Researcher: This site on phosphoglycolate phosphatase from Magnetococcaceae is mostly loops and helix ends, where nonpolar side chains lie beside exposed backbone. How does a minibinder cover the greasy parts while satisfying the polar ones?

The target sequence is MTSEYALVIFDCDGTLVDSQGGIARVLNLALEEAGLPTVSHAQAGAIVGLSLDQAALALLPEASAEQRQQVVDAYRRIYRTMADDKLLQHPLFPGVRETLEQLKSAGVTLAVATGKSMAGMQRTIAEHHLEGLFTLVKTADCAPSKPHPGMVQQILDATLIPAALTLMVGDTTFDMDMGRAAGVDTCAFPSGCHPQELLERCRPTHWIAEIPQVLSLKPVRG

The starting 91-residue binder is MFSESTRKLVERYVELIEKYPNAAAVQLAVTILLYLRDEEGLDPSSEEFRRRASEIFDEIIDRLGLSEEEKERLRKIFEAVRKRVVEKYGN

In silico complex, binder last:
Amino acid sequence: MTSEYALVIFDCDGTLVDSQGGIARVLNLALEEAGLPTVSHAQAGAIVGLSLDQAALALLPEASAEQRQQVVDAYRRIYRTMADDKLLQHPLFPGVRETLEQLKSAGVTLAVATGKSMAGMQRTIAEHHLEGLFTLVKTADCAPSKPHPGMVQQILDATLIPAALTLMVGDTTFDMDMGRAAGVDTCAFPSGCHPQELLERCRPTHWIAEIPQVLSLKPVRG
Amino acid sequence: MFSESTRKLVERYVELIEKYPNAAAVQLAVTILLYLRDEEGLDPSSEEFRRRASEIFDEIIDRLGLSEEEKERLRKIFEAVRKRVVEKYGN
């Protein structure tokens, strides 16, 4: 019942918080404001985990840089407004708080590697009362975007924890590829953002159906 | 001697080590190695640092009721963390 990892790194959207629907809603409002076609729930899911700038490039490859920036700016404003008015609900997935608390009490270092901005992640922490649980938070503001290993590499460097005792938990191929490129074990939580078939191609070290299962995982690379 | 803050961390991780050996061993190793670098001023790439680090870690784990197999696993973890410290702060 005790995880044997010394460092567990989590993605946020689609892993800690069930946010795909809220992200899709804000994105489509931003697209409408810019006079651009909306996207399906599945298309929005495909870019969960990317930085907002990278998501705009992926969704709007034929738009001008000015149009993409307009969507990005609108997204940030609309998201902030809806979050402030409590119109945007991103509940924790079941068992997340308890899992984080148990890992922390066991001496496991917790970190976040997220495509959110730092401000967005700080808001999530405050909304869910997760203060003090994460030793480090790495965001799109401070490292190259997933699947680049940079966020994980920065966490490993700061904590001095061996990669062989480190786990990256996420719900997308971006998370799996980032962890693999950094040389850490990977754990796929298929919450619906990415098809399981694509996650299988990433050859994750572990699969979980629910976040509390992290508590029983053991290092494979070490 | 450890400072008060270092001693408290060592005691906490020693308390955890029988139940959570990997996480506690990593944290104990980081605590000892940074103590030697920051409080005793030893160069992490020096033989003196390596010897002192091993002596302190072994003294702590030898007082625990662990099997020789468990102690050897913890020593491997300690050595992995020591290499990270040398990589980051050596030379």
């Amino acid at each position: 019942m005790t995880s044997e990892y010394a460092l567990v790194i989590f993605d946020c959207d689609g892993t800690l918080v069930d946010s795909q629907g809220g992200i899709a809603r804000v994105l489509n409002l931003a697209l409408e404001e810019a006079g651009l076609p909306t996207v399906s729930h599945a298309q929005a899911g495909a870019i969960v985990g990317l930085s907002l700038d990278q998501a705009a490039l992926a969704l709007l490859p034929e738009a001008s840089a000015e149009q993409r920036q307009q969507v990005v700016d609108a997204y940030r404003r609309i998201y902030r407004t809806m979050a402030d008015d409590k119109l945007l609900q991103h509940p924790l997935f079941p068992g997340v708080r308890e899992t984080l608390e148990q890992l922390k009490s066991a001496g496991v270092t917790l970190a976040v590697a997220t495509g959110k901005s730092m401000a967005g992640m700080q808001r999530t922490i405050a909304e869910h009362h997760l203060e003090g649980l994460f030793t480090l938070v790495k965001t799109a503001d401070c490292a190259p975007s997933k699947p680049h290993p940079g966020m994980v590499q920065q966490i490993l460097d700061a904590t001095l924890i061996p990669a062989a005792l480190t786990l990256m938990v996420g719900d997308t191929t971006f998370d799996m590829d980032m962890g693999r490129a950094a040389g850490v074990d990977t754990c796929a939580f298929p919450s619906g953002c990415h098809p399981q078939e694509l996650l299988e191609r990433c050859r994750p070290t572990h699969w979980i159906a629910e976040i509390p299962q992290v508590l029983s995982l053991k290092p494979v690379r070490g | 001697m450890f400072s008060e803050s270092t001693r408290k961390l060592v005691e906490r991780y020693v308390e955890l080590i029988e139940k959570y050996p990997n996480a506690a061993a990593v944290q104990l190793a980081v605590t000892i190695l940074l103590y030697l670098r920051d409080e005793e001023g030893l160069d992490p790439s020096s033989e003196e640092f390596r010897r002192r680090a091993s002596e302190i870690f072994d003294e702590i784990i030898d007082r625990l009721g662990l099997s020789e197999e468990e102690k050897e696993r913890l020593r491997k973890i300690f050595e992995a963390v020591r290499k990270r410290v040398v990589e980051k702060y050596g030379n």

Modeller: Mainly with its helices 2 and 4. Binder V26, V30, L34, A80, V81, V85 and Y89 cover the target's L160–P162 loop, while A23 meets target V108. Binder N22, R84 and K88 hydrogen-bond to target backbone, and Q27 to target T109. All structures and binding outcomes here are computed, and none is measured.

Researcher: How does A23L/Q27K/K88N/Y89V compare in affinity with the current lead, our starting design?

Modeller: It is predicted to fall far short. No reliable pose emerges, so the new contacts are unknown. The edits replace the binder residues that meet target V108, T109, D157 and L160, disturbing both ends of the interface, and none can be blamed individually.

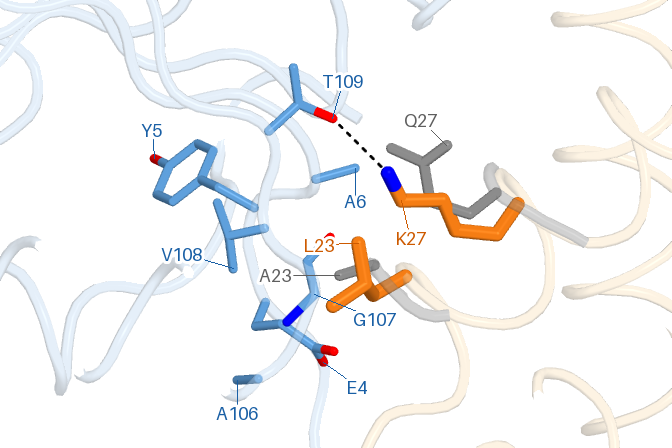
A23L and Q27K near target V108 and T109, with old side chains gray, new ones orange and target residues blue. The close-ups each come from a single predicted structure, whose polar contacts are dashed; some don't hold up in repeat predictions, and the text doesn't count them.

Researcher: What is the expected affinity change for R12K/L34Q/R84Q/K88M?

Modeller: A large predicted decrease, again without a dependable pose. Binder R12 only grazes the target, but L34, R84 and K88 all rest on target L160, and the last two bond to nearby backbone. Glutamine at 34 is more polar, and methionine at 88 cannot donate a side-chain hydrogen bond; either could contribute.

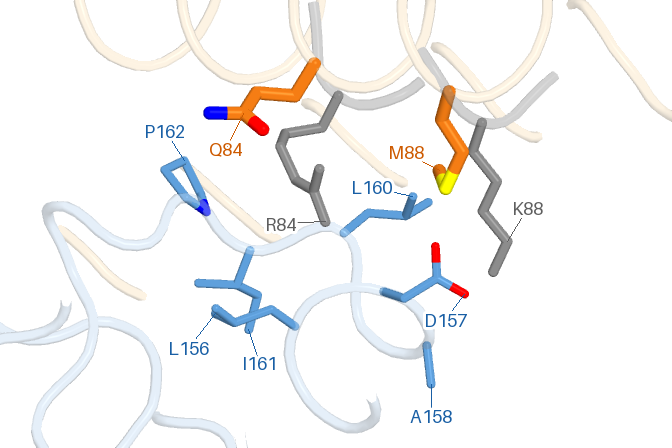
R84Q and K88M near target L156, D157 and L160, with the variant laid onto the earlier design's pose.

Researcher: If we make V30I, do we lose affinity?

Modeller: No, we are predicted to gain it, and this variant becomes the current lead. Both side chains pack against target L160 from helix 2. Isoleucine keeps valine's branched, nonpolar character and adds a carbon, which plausibly covers that leucine more fully.

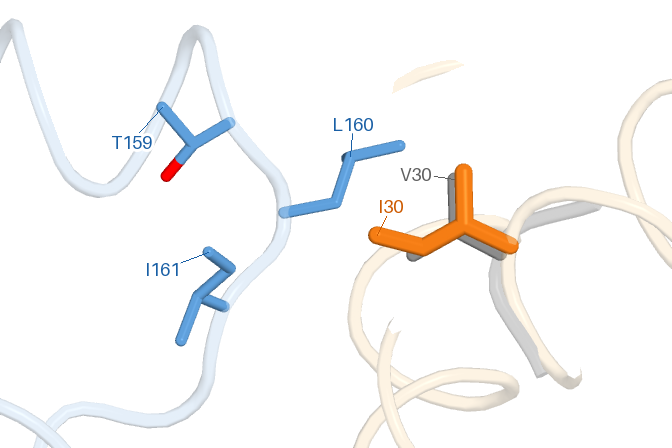
V30I beside target T159, L160 and I161.

Researcher: Rate A23Y as positive, negative or null for affinity.

Modeller: Strongly negative, by prediction. The alanine in helix 2 fits against target A6 and V108, whereas tyrosine rests on G107 instead. Binder V26 also loses target A6, and Q27 loses its hydrogen bond to target T109. The ring seems too large for this close approach.

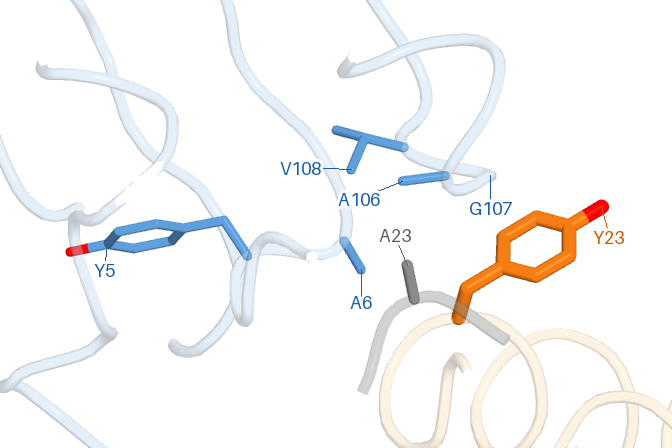
A23Y near target A6, G107 and V108.

Researcher: What's the likely effect of M1E/I32V?

Modeller: No real change in predicted binding, so the current lead stays. Binder position 1, in the terminal loop, and position 32, in helix 2, have no lasting target contact before or after, which probably explains the indifference.

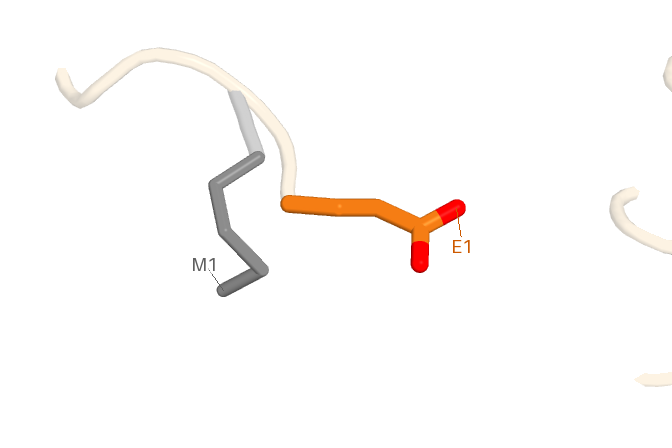
M1E, with no target residue close enough to be drawn.

Researcher: How does R84N/E87K compare with the current lead?

Modeller: It outperforms it in predicted affinity, and both edits carry forward. In helix 4, R84 has a salt bridge to target D157 and a hydrogen bond to the backbone of target L156. Asparagine gives these up and bonds to the backbone of target L160, still packing against that residue. Binder V85 also settles against target L160. The short amide may suit this loop better, but the charge reversal at 87, though out of contact, could contribute too.

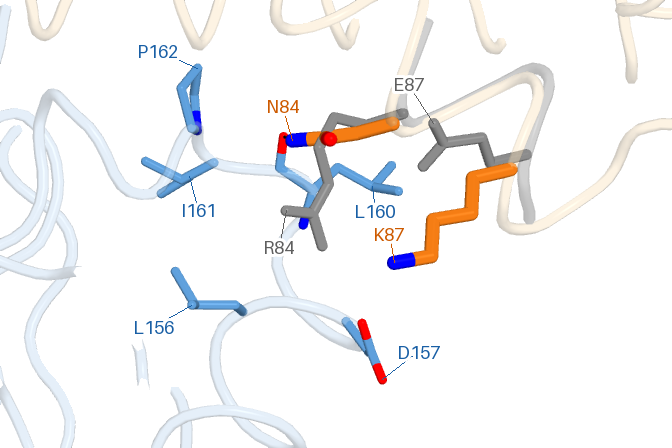
R84N and E87K near target L156, D157 and L160.

Researcher: What is the expected affinity change for A25G/T31I/L42I/R73K?

Modeller: A predicted increase, making this the current lead. Binder positions 25 and 31 in helix 2 and 42 in a loop stay clear of the target, and K73 in helix 4 only brushes target E4. Elsewhere, binder L34 picks up target L160, and A23 trades target A6 for G107. A subtle reseating is possible, but the contacts do not identify a responsible edit.

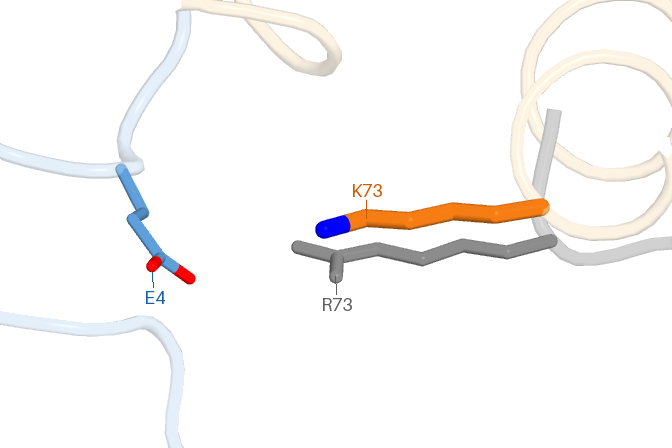
R73K near target E4.

Researcher: If we make L16F/Y89R, do we lose affinity?

Modeller: Yes, predicted affinity falls sharply. In helix 1, L16 skims target S105–G107, while phenylalanine packs on A106. In helix 4, arginine abandons the contact Y89 makes with target L160. Binder A23 loses target V108, V26 loses target P162, and Q27 switches from target T109 to the G107 backbone. Added bulk at one end or lost packing at the other could be shifting the binder.

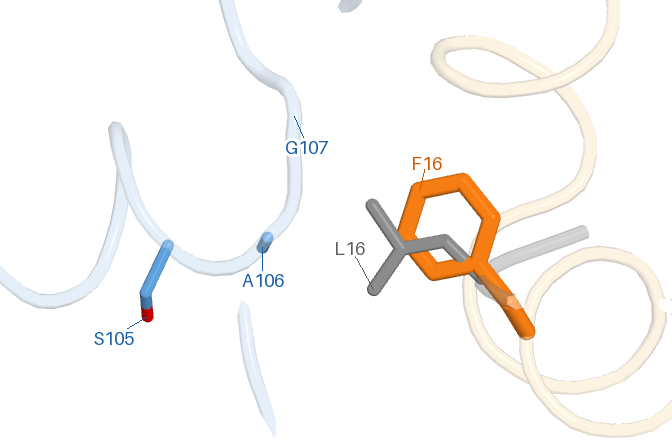
L16F near target S105, A106 and G107.

Researcher: Rate R12S/K88R as positive, negative or null.

Modeller: Null, on the predictions, and neither edit is kept. Serine drops the faint contact between binder R12 and target K104. Arginine at 88 still lies against target L160 but lacks lysine's packing and backbone hydrogen bond with target D157. Those missing contacts appear dispensable here.

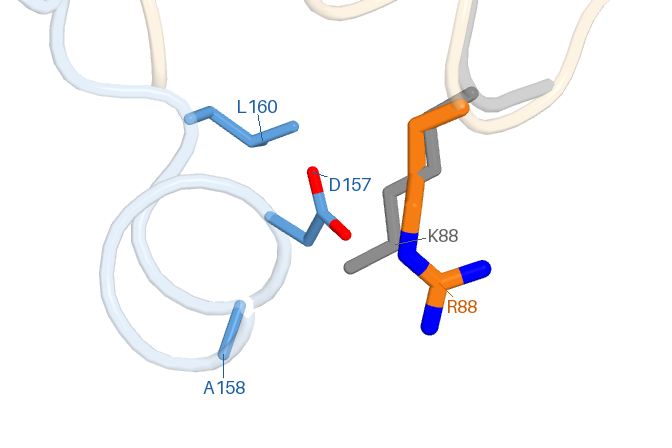
K88R near target D157, A158 and L160.

Researcher: What's the likely effect of A23D?

Modeller: A large loss in predicted binding, with no credible pose. The alanine nestles against target G107 and V108. Aspartate is both bigger and charged, and would probably have to shed water there with no compensating partner.

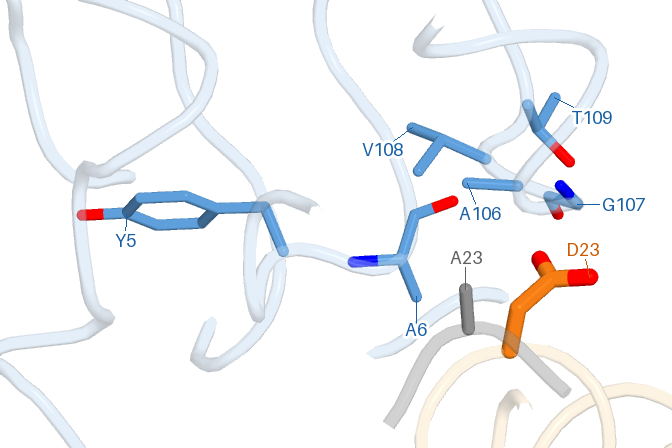
A23D near target G107, V108 and T109.

Researcher: How does R12Y/L16V/I30T/K73N compare with the current lead?

Modeller: Its predicted affinity is far lower. Tyrosine at 12 gains a hydrogen bond to the backbone of target S105, while V16 and N73 lose their predecessors' glancing contacts. Threonine at 30 scarcely reaches target L160, and binder V85 loses that leucine too. Poorer nonpolar cover is a reasonable suspect, though the edits are not separated.

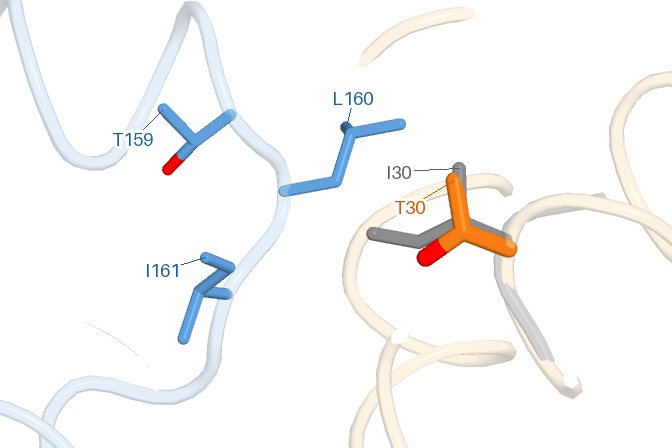
I30T beside target T159, L160 and I161.

Researcher: What is the expected affinity change for K88R alone?

Modeller: None to speak of in the prediction, so K88 stays. Here arginine keeps the hydrogen bond to the backbone of target D157 and the packing on L160, losing only the packing on D157. Either long, basic side chain seems able to serve.

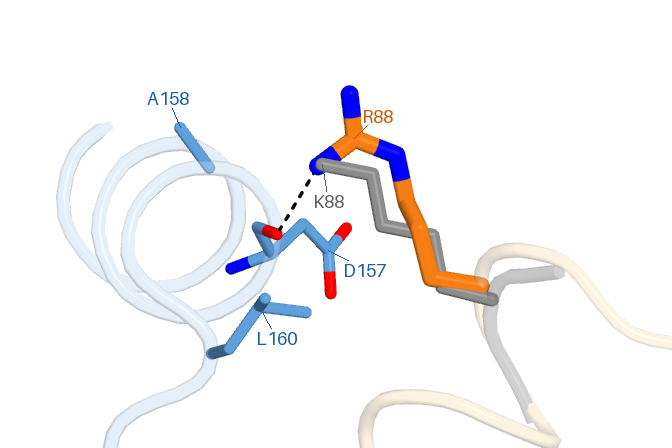
K88R beside target D157 and L160.

Researcher: If we make L16W/L34Y/K73A/K88A, do we lose affinity?

Modeller: Yes, a steep fall is predicted, and no pose is trustworthy. Larger rings replace binder L16, near target S105–G107, and L34, on target L160. The alanines remove the side chains that reach target E4 and D157. Crowding and lost contacts are both possible causes.

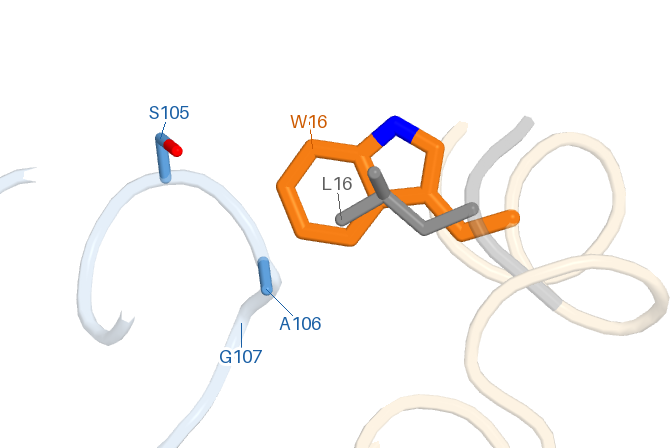
L16W near target S105, A106 and G107.

Researcher: Rate A23L alone as positive, negative or null.

Modeller: Heavily negative for predicted affinity. Leucine still packs against target G107 and V108, and binder K88 gains a hydrogen bond to the backbone of target A158. However, binder Y20 loses target T2 and A106, and Q27 loses target T109. As with tyrosine, extra bulk apparently displaces the neighbours, so being nonpolar is not enough.

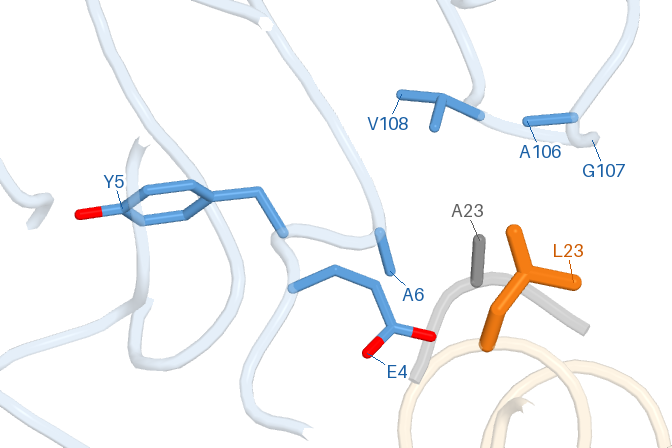
A23L near target A106, G107 and V108.

Researcher: What's the likely effect of R12E/V26L/A80V/N84F?

Modeller: A major drop in expected binding, with no convincing pose. Binder V26 fits among target A6, I161 and P162, and A80 also meets P162, so enlarging both may crowd that proline. Phenylalanine cannot make the hydrogen bond from binder N84 to target L160, and R12E reverses a charge near target K104. Their separate effects are unknown.

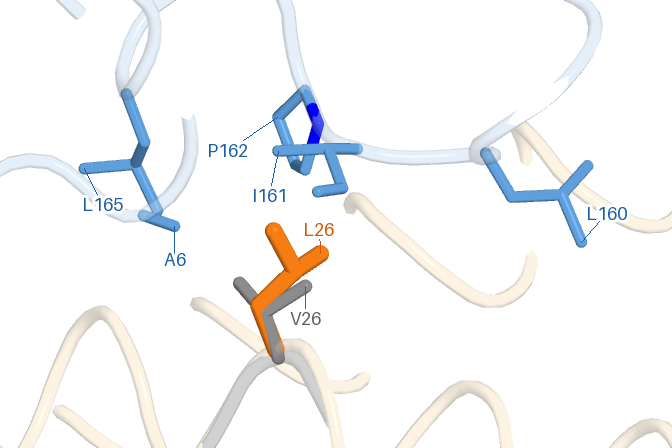
V26L near target A6, I161 and P162, with the variant laid onto the earlier design's pose.

Researcher: How does A23V/I30G/L34Y/N84Q compare with the current lead?

Modeller: It is predicted to bind far more weakly, and its pose is unresolved. Valine adds bulk opposite target G107 and V108. The other edits all alter residues resting on target L160: glycine removes a side chain, tyrosine adds a ring, and glutamine lengthens the hydrogen-bonding amide's reach. Any of these could matter.

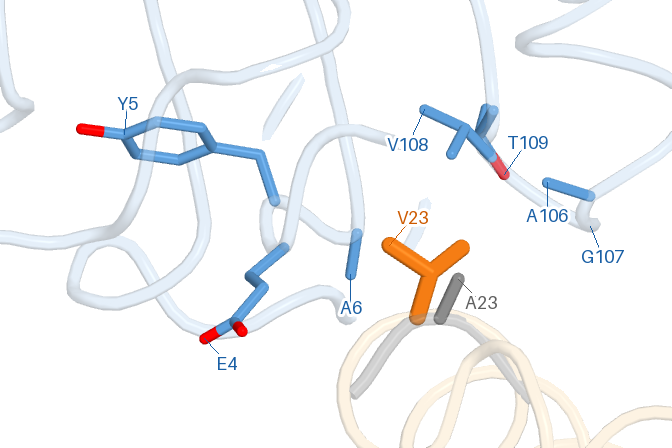
A23V near target G107 and V108, with the variant laid onto the earlier design's pose.

Researcher: Which design is best overall?

Modeller: The one carrying A25G/V30I/T31I/L42I/R73K/R84N/E87K. It has a confidently modelled interface and far better predicted binding than the start.

Its sequence is MFSESTRKLVERYVELIEKYPNAAGVQLAIIILLYLRDEEGIDPSSEEFRRRASEIFDEIIDRLGLSEEEKEKLRKIFEAVRKNVVKKYGN

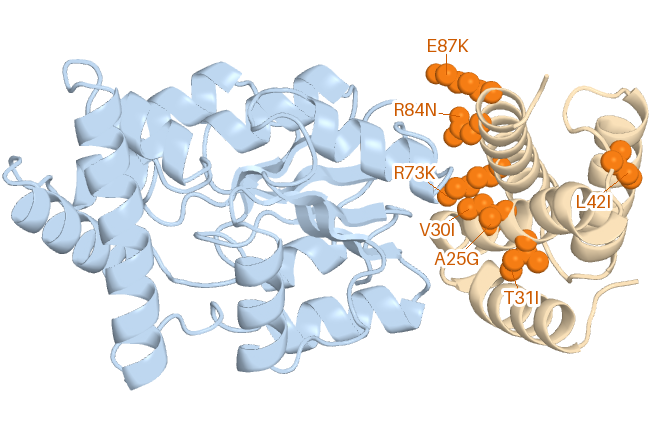
The whole final complex, with the target pale blue, the binder pale orange and side chains that differ from the start as orange spheres.

Researcher: What does this target want from a binder?

Modeller: The predictions favor close nonpolar cover of target L160 by binder I30, L34, V85 and Y89, with isoleucine preferred over valine at 30. Compact V26, A80 and V81 surround target P162. Opposite target G107 and V108, they favor alanine at binder position 23, where tyrosine, leucine and aspartate each fare much worse.

Around this core, the favored design has binder Y20 on target T2 and A106, and hydrogen bonds from N22 to the target's E4 backbone, Q27 to target T109, and N84 to the target's L160 backbone. Lysine or arginine serves at binder position 88, near target D157.

The predictions argue most directly against bulk or charge at position 23. More tentatively, since those edits come in groups, they discourage large rings at binder position 16, crowding target P162, and stripping nonpolar cover from target L160.